The starting design is a 90-residue minibinder that lays its first and fourth helices against the target, a pentacotripeptide-repeat region of a PRORP domain-containing protein from Gossypium. No binding was measured: every structure and outcome here is a computed prediction.

Target: MLKGLCKTGNTGRAVRFLRLMESRGYEPNIVAYNTILDCLCKNGLLKEALDLFSEVKVKGIRPDIFTYTCLIHGMCFGPAGGGNKAFE

Starting design: SDDGDDEFRRLLVLLIRDAGELLLEYLAENNFDGLEILERALKSAKTIEDLEGFFGILVDEVEDKDEKARKIAKIVADALKSVDKIINPS

A model of the two together, with the target as the first chain:
């Protein structure tokens, strides 16, 4: 579900679905956060991705290597970063 | 501004250091030996150039022994080269 929403450019809906899970008493895991982080980075929403990453840290959810790799890639090669392929 | 560029660089360095630490944990859990040189290199790394060197050494030490770790290290090393050109254009 989250991957499908991100593929269609519905990043706002993906984030709202995450919040709905939380409101229903479910704690999203790192995989759910990583899916949204990756989507945000690829859609040029780097500030939003970094804010969500701060939330992961504050909640005590341990980031994994995919978490850091997608953020690093987004900062260096993403549309909001400075990579040569930023606009594809 | 200079403040925005400094914060971007500082955050990127922190993220890259954390990625390096996780890769070393992964290698230790997968029975790699001789990680002491890499641990010292990461601990002493202070600049983006230092971190690029660390990931370059890590790629070389892993070789074909663990394709996942090698690919991740190469992605980070390539990202570091790109950032240097962006922050310090010739």
């Amino acid at each position: 579900m989250l991957k499908g929403l991100c593929k269609t450019g519905n990043t706002g809906r993906a984030v709202r679905f995450l919040r709905l899970m939380e409101s229903r008493g479910y704690e999203p895991n790192i995989v759910a956060y990583n899916t949204i982080l990756d989507c945000l980075c690829k859609n040029g929403l780097l500030k939003e991705a970094l804010d969500l990453f701060s939330e992961v840290k504050v909640k005590g959810i341990r980031p994994d290597i995919f978490t850091y790799t997608c953020l690093i890639h987004g900062m260096c090669f993403g549309p909001a970063g400075g990579g040569n392929k930023a606009f594809e | 501004s200079d403040d925005g560029d400094d914060e971007f660089r500082r955050l990127l360095v922190l993220l890259i250091r954390d990625a390096g630490e996780l890769l070393l944990e992964y290698l230790a859990e997968n029975n790699f030996d001789g990680l002491e040189i890499l641990e010292r290199a990461l601990k002493s790394a202070k600049t983006i150039e230092d971190l690029e060197g660390f990931f370059g050494i890590l790629v070389d030490e892993v070789e074909d022994k663990d394709e996942k770790a090698r690919k991740i290290a190469k992605i980070v090393a390539d990202a570091l080269k790109s950032v240097d050109k962006i922050i310090n254009p010739s």

On binder helix 1, F8, L11, L12, L15 and I16 cover a largely nonpolar target surface that includes L50, F53, Y68, L71, I72, M75 and C76. Further along, binder A19 and L22 rest on target Y68, binder D18 hydrogen-bonds to it, and binder E25 forms a salt bridge with target R62. Helix 4 meets target I65, C76, F77 and G82. Each trial makes replacements in the parent sequence, the best design up to that point.

## Trial 1

Q: Will E36R/K81R let the binder engage the target more strongly?

A: No, about as strongly, the prediction says. These binder positions, on helices 2 and 4, make no lasting contact with the target before or after, which probably explains why even a charge reversal matters little. The parent sequence stays.

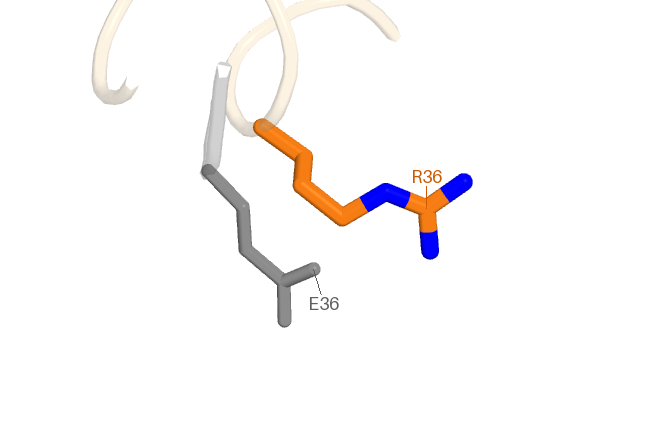
E36R, with the old side chain gray and the new one orange; target residues, blue in these close-ups, are too distant to appear. The close-ups each come from a single predicted structure, whose polar contacts are dashed; the text counts only contacts that most of the models share.

## Trial 2

Q: Is complex formation favoured or disfavoured by L12M/I16R?

A: Strongly disfavoured in the model, so neither is kept. Binder L12 sits against target I72, M75 and C76, and binder I16 against target I72. The variant cannot be placed reliably. Arginine's charge plausibly suits this greasy patch poorly, but methionine may share the blame.

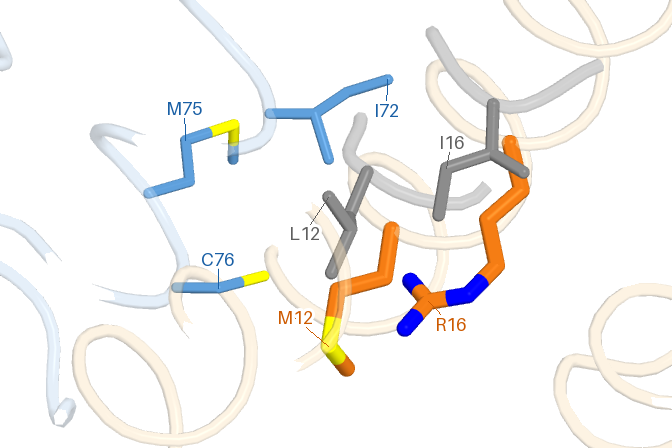
L12M/I16R, laid onto the parent's pose, beside target I72, M75 and C76.

## Trial 3

Q: Does L12K/A19E hurt binding?

A: Yes, predicted binding suffers badly, and the parent sequence stands. Charges replace binder L12, in that same nonpolar patch, and binder A19, beside target Y68. No dependable arrangement emerges. The cost of burying charge is a likely cause, though we cannot divide it between the replacements.

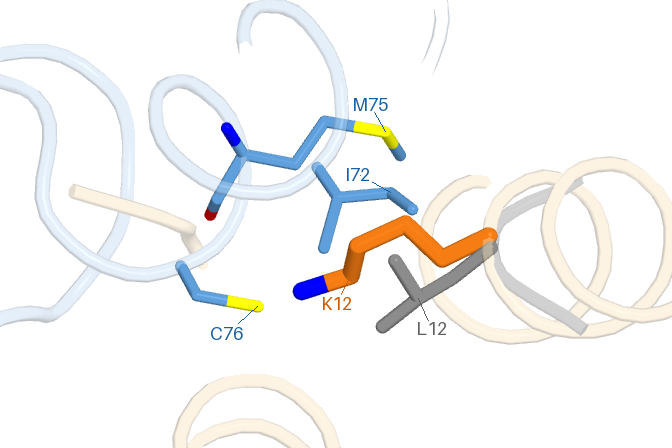
L12K, laid onto the parent's pose, with target I72, M75 and C76.

## Trial 4

Q: Suppose we drop D33P/A79D. Would we miss a better binder?

A: Yes, keep it: it is predicted to bind better and becomes the parent sequence. On helix 4, D79 retains alanine's contacts with target C76 and F77 and adds a hydrogen bond to target H73, a natural partner for a carboxylate. Binder D5 also gains a hydrogen bond to target N84. Binder position 33 lies in a loop without steady target contact. D79 offers the more visible explanation, but the proline could contribute by stiffening its loop.

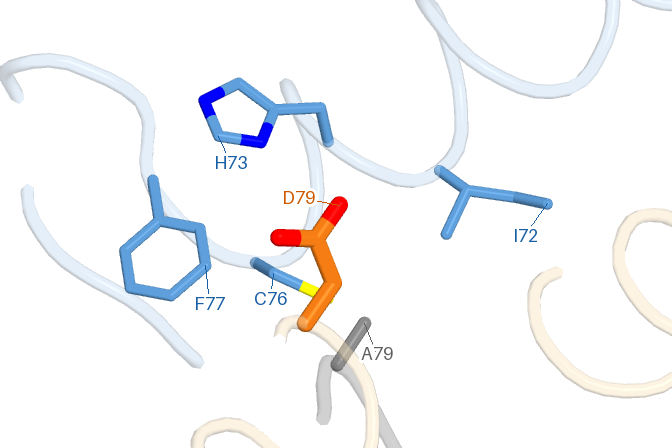
A79D among target I72, H73, C76 and F77.

## Trial 5

Q: How does the I16F/I86F variant bind compared with the parent sequence?

A: Far more weakly, by prediction, and it is set aside. Binder F16 still meets target I72. Binder F86 reaches target G82, whereas the isoleucine only grazes target C76 in this parent. However, binder L12 loses target I72. Perhaps the bulky rings disturb the fit of neighbouring side chains.

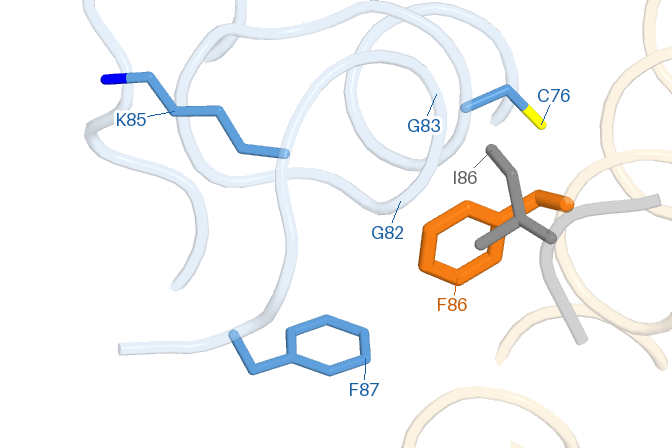
I86F near target C76, G82, G83 and F87.

## Trial 6

Q: Is binding better after I86L, or not?

A: Not better; the computed binding is unchanged, and I86 remains. Leucine gives up a marginal touch on target C76. Binder D5 loses its bond to target N84, and binder F8 loses target F87. These contacts seem to count for little in this parent.

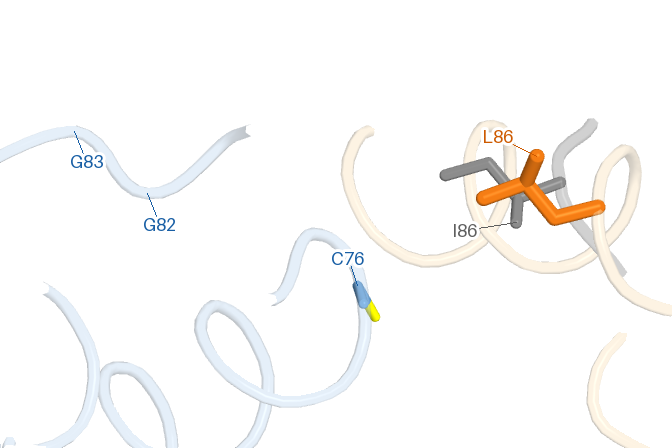
I86L near target C76, G82 and G83.

## Trial 7

Q: Will F8I/L22F strengthen the binder's hold?

A: No, the modelled hold is much weaker, so both are discarded. The smaller binder I8 keeps target M75 but loses G83 and F87. Binder F22 keeps target D64 and I65 but leaves Y68. The hydrogen bonds from binder D5 and D18 also disappear. Helix 1 apparently fits less well at both ends, and either replacement could be responsible.

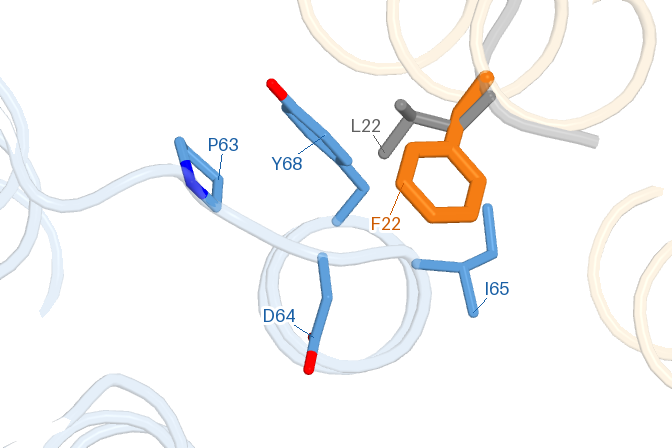
L22F beside target P63, D64, I65 and Y68.

## Trial 8

Q: Does G4E favour or disfavour the complex?

A: Neither; predicted formation is unaffected, and the parent sequence continues. Binder G4, early in helix 1, only brushes target N84, and glutamate finds no steady partner. Binder D5 loses target N84 and binder F8 loses target G83 and F87, suggesting some slack at this edge.

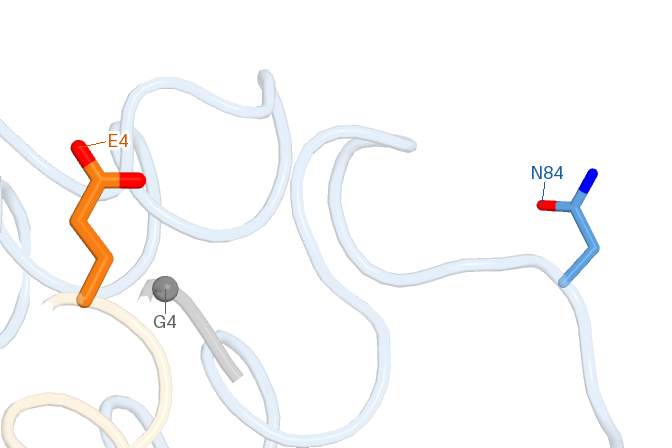
G4E near target N84.

## Trial 9

Q: Does L15G harm binding?

A: Yes, severely in the prediction, so leucine stays. Binder L15 nestles against target F53, Y68 and L71, and with glycine the model finds no trustworthy placement. Removing the side chain presumably leaves a hydrophobic gap, and glycine may also loosen the helix.

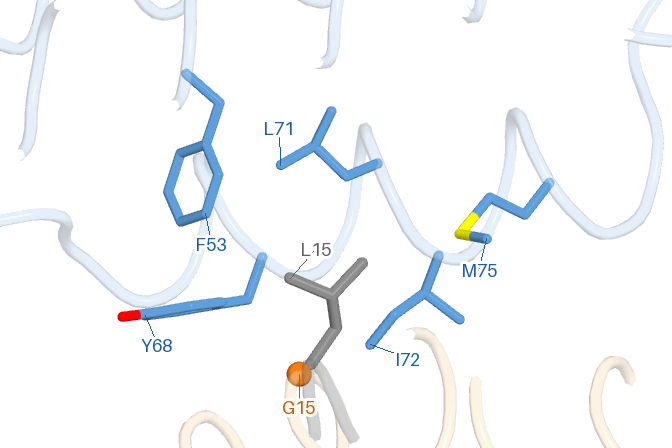
L15G, laid onto the parent's pose, facing target F53, Y68, L71, I72 and M75.

## Trial 10

Q: Would skipping L15Y/A19R mean missing a better binder?

A: No, drop it; expected binding falls sharply. Binder L15 occupies the pocket just described, while binder A19 lightly touches target I65, Y68 and I72. The variant's position is uncertain. A large ring bearing a hydroxyl and a long charged side chain could each be hard to accommodate here.

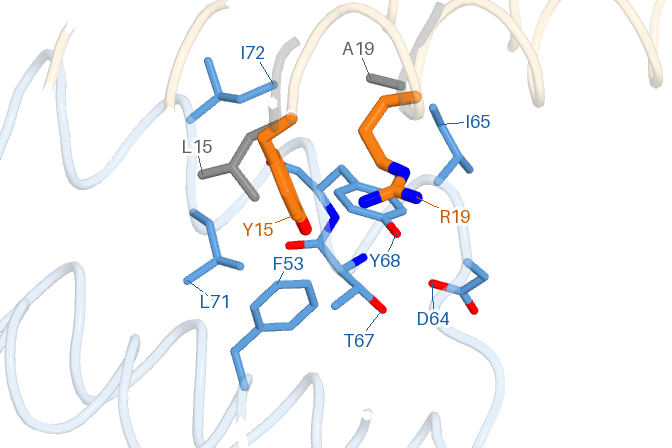
L15Y/A19R, laid onto the parent's pose, near target F53, I65, Y68, L71 and I72.

## Trial 11

Q: How does L15M compare with the parent sequence?

A: It is predicted to bind about equally and is not adopted. Binder M15 preserves contact with target F53, Y68 and L71 and adds M75, while binder D5 loses target N84 and binder F8 loses target G83. A flexible, nonpolar side chain near leucine's size appears to fill the pocket adequately.

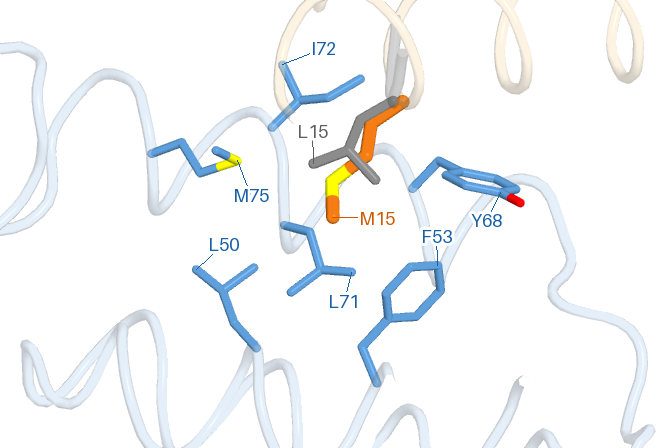
L15M among target F53, Y68, L71 and M75.

## Trial 12

Q: Does binding improve with L80D/V83I?

A: No, it is far worse in the model, and neither is retained. On helix 4, L80 skims target I72 and V83 rests on target C76; neither replacement holds a contact. The binder shifts, bringing its F55 onto target I72 and C76 and its V59 onto target F77, while binder D18 loses its bond to target Y68. Aspartate may disrupt the binder's own packing, though it is not tested alone.

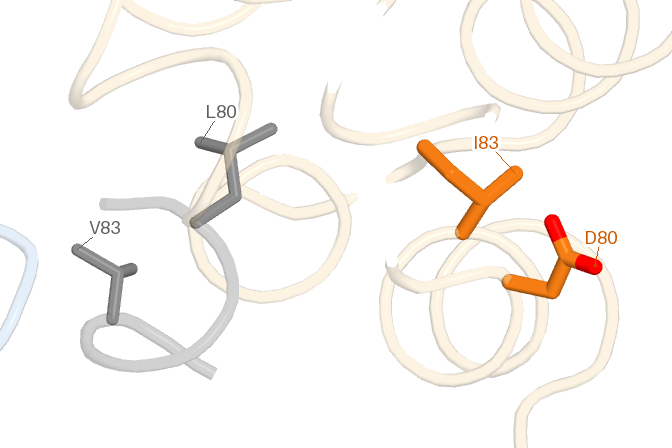
L80D/V83I, with the old binder laid onto the new pose and no target residue close enough to draw.

## Trial 13

Q: Will D5R/S82R/V83F make the binder engage more strongly?

A: Yes, more strongly by prediction, and all three join the parent sequence. Binder R82 keeps serine's contact with target F77, and binder F83 keeps valine's with target C76. Binder R5 gives up the bond to target N84, while binder F8 gains target L46. Larger side chains may cover the surface around target C76 and F77 better, but these contacts single out no cause.

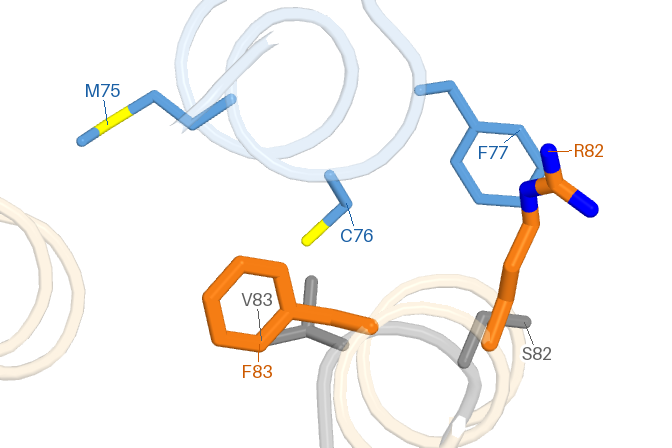
S82R and V83F against target M75, C76 and F77.

## Trial 14

Q: Is the complex favoured or disfavoured by F8M?

A: Favoured, the model says, and M8 is carried forward. Methionine keeps target M75 and F87, trading L46 for A86. Binder R5 now hydrogen-bonds to the backbone of target E88, binder L12 gains target F87, and binder L15 gains target M75, although binder D79 loses target C76. A long, unbranched side chain may let helix 1 settle more snugly.

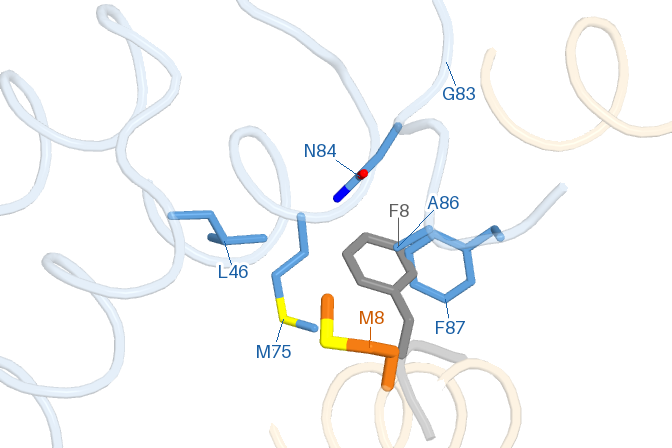
F8M among target L46, M75, A86 and F87.

## Trial 15

Q: Does A19L/I86K hurt binding?

A: Yes, predicted binding declines, so both are left out. Binder L19 makes fuller contact than alanine with target I65, Y68 and I72. But binder I86, by now seated on target F77, G82 and G83, becomes a lysine that hardly reaches the target. Binder R5 loses target F87 and E88, and binder M8 loses target A86. Losses at this end may outweigh the added packing, leaving the merit of A19L alone unknown.

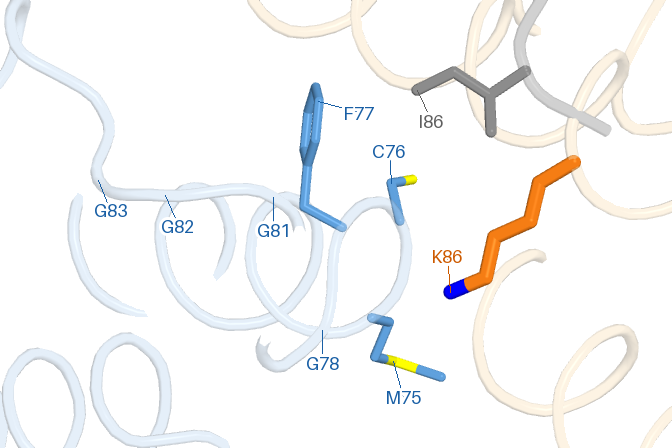
I86K near target C76, F77, G78, G82 and G83.

## Trial 16

Q: If we pass over F83Q, do we miss a better binder?

A: No, let it go; modelled binding weakens. In this parent, binder F83 spans target C76, F77 and F87, whereas glutamine keeps only C76. Binder R5 again loses target F87 and E88, and binder M8 exchanges target A86 for L50. A polar amide seems a poor substitute for a ring among aromatic neighbours.

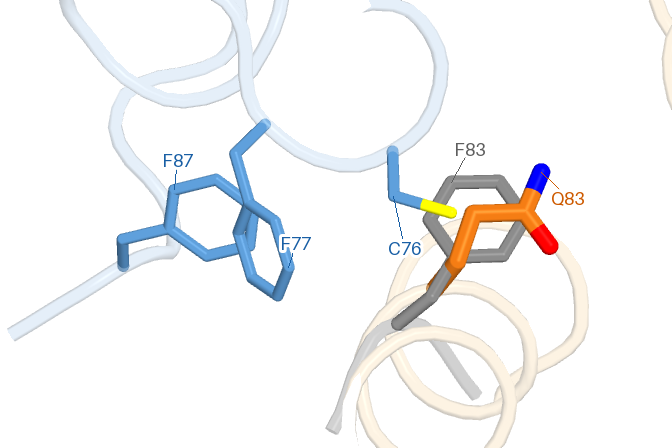
F83Q beside target C76, F77 and F87.

## Trial 17

Q: How does V13F/V76T/S90Q bind relative to the parent sequence?

A: Much the same in the prediction, so the parent sequence is retained. Binder positions 13 and 90 have no steady target contact, and threonine at binder position 76 grazes target T69 just as valine does. Binder A19 gains contact with target Y68 while binder D18 loses its hydrogen bond there, with little net effect.

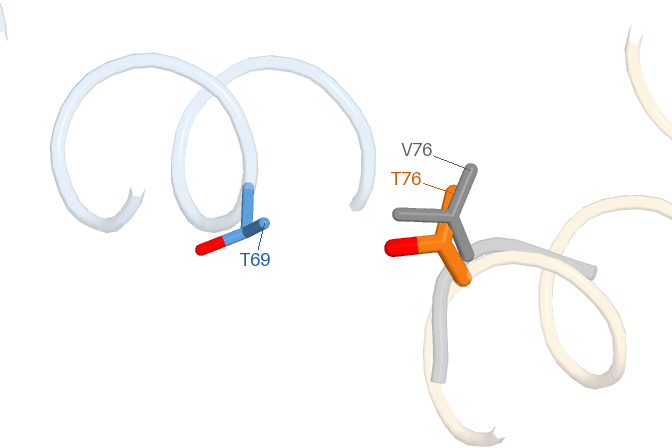
V76T near target T69.

## What the target wants

The best design comes from trial 14 and carries D5R/F8M/D33P/A79D/S82R/V83F. It is predicted to bind far better than the start, with a confidently modelled interface.

Final design: SDDGRDEMRRLLVLLIRDAGELLLEYLAENNFPGLEILERALKSAKTIEDLEGFFGILVDEVEDKDEKARKIAKIVADDLKRFDKIINPS

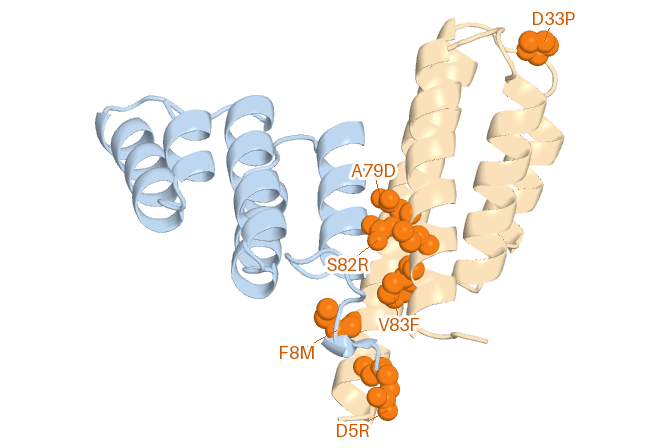
The final complex, with the target pale blue, the binder pale orange and the side chains that differ from the start as orange spheres.

The predictions favour a nonpolar face on binder helix 1, formed by positions 8, 11, 12, 15, 16 and 22, against the target surface running from I65 and Y68 to M75 and F87. Methionine is preferred over phenylalanine at 8, and either leucine or methionine suits 15. On helix 4, they favour phenylalanine at 83, against target C76, F77 and F87, with isoleucine retained at 86.

Polar contacts border this core: binder D79 with target H73, E25 with target R62, D18 with target Y68, and R5 and R82 with the target backbone at E88 and G81. None is tested alone, and the D18 bond can vanish at little predicted cost.

The predictions argue against glycine at binder position 15 and glutamine at 83. They also warn against charge at 12, 16, 19, 80 and 86, and aromatic bulk at 15, 16, 22 and 86, although those replacements all come in pairs and their individual costs remain uncertain.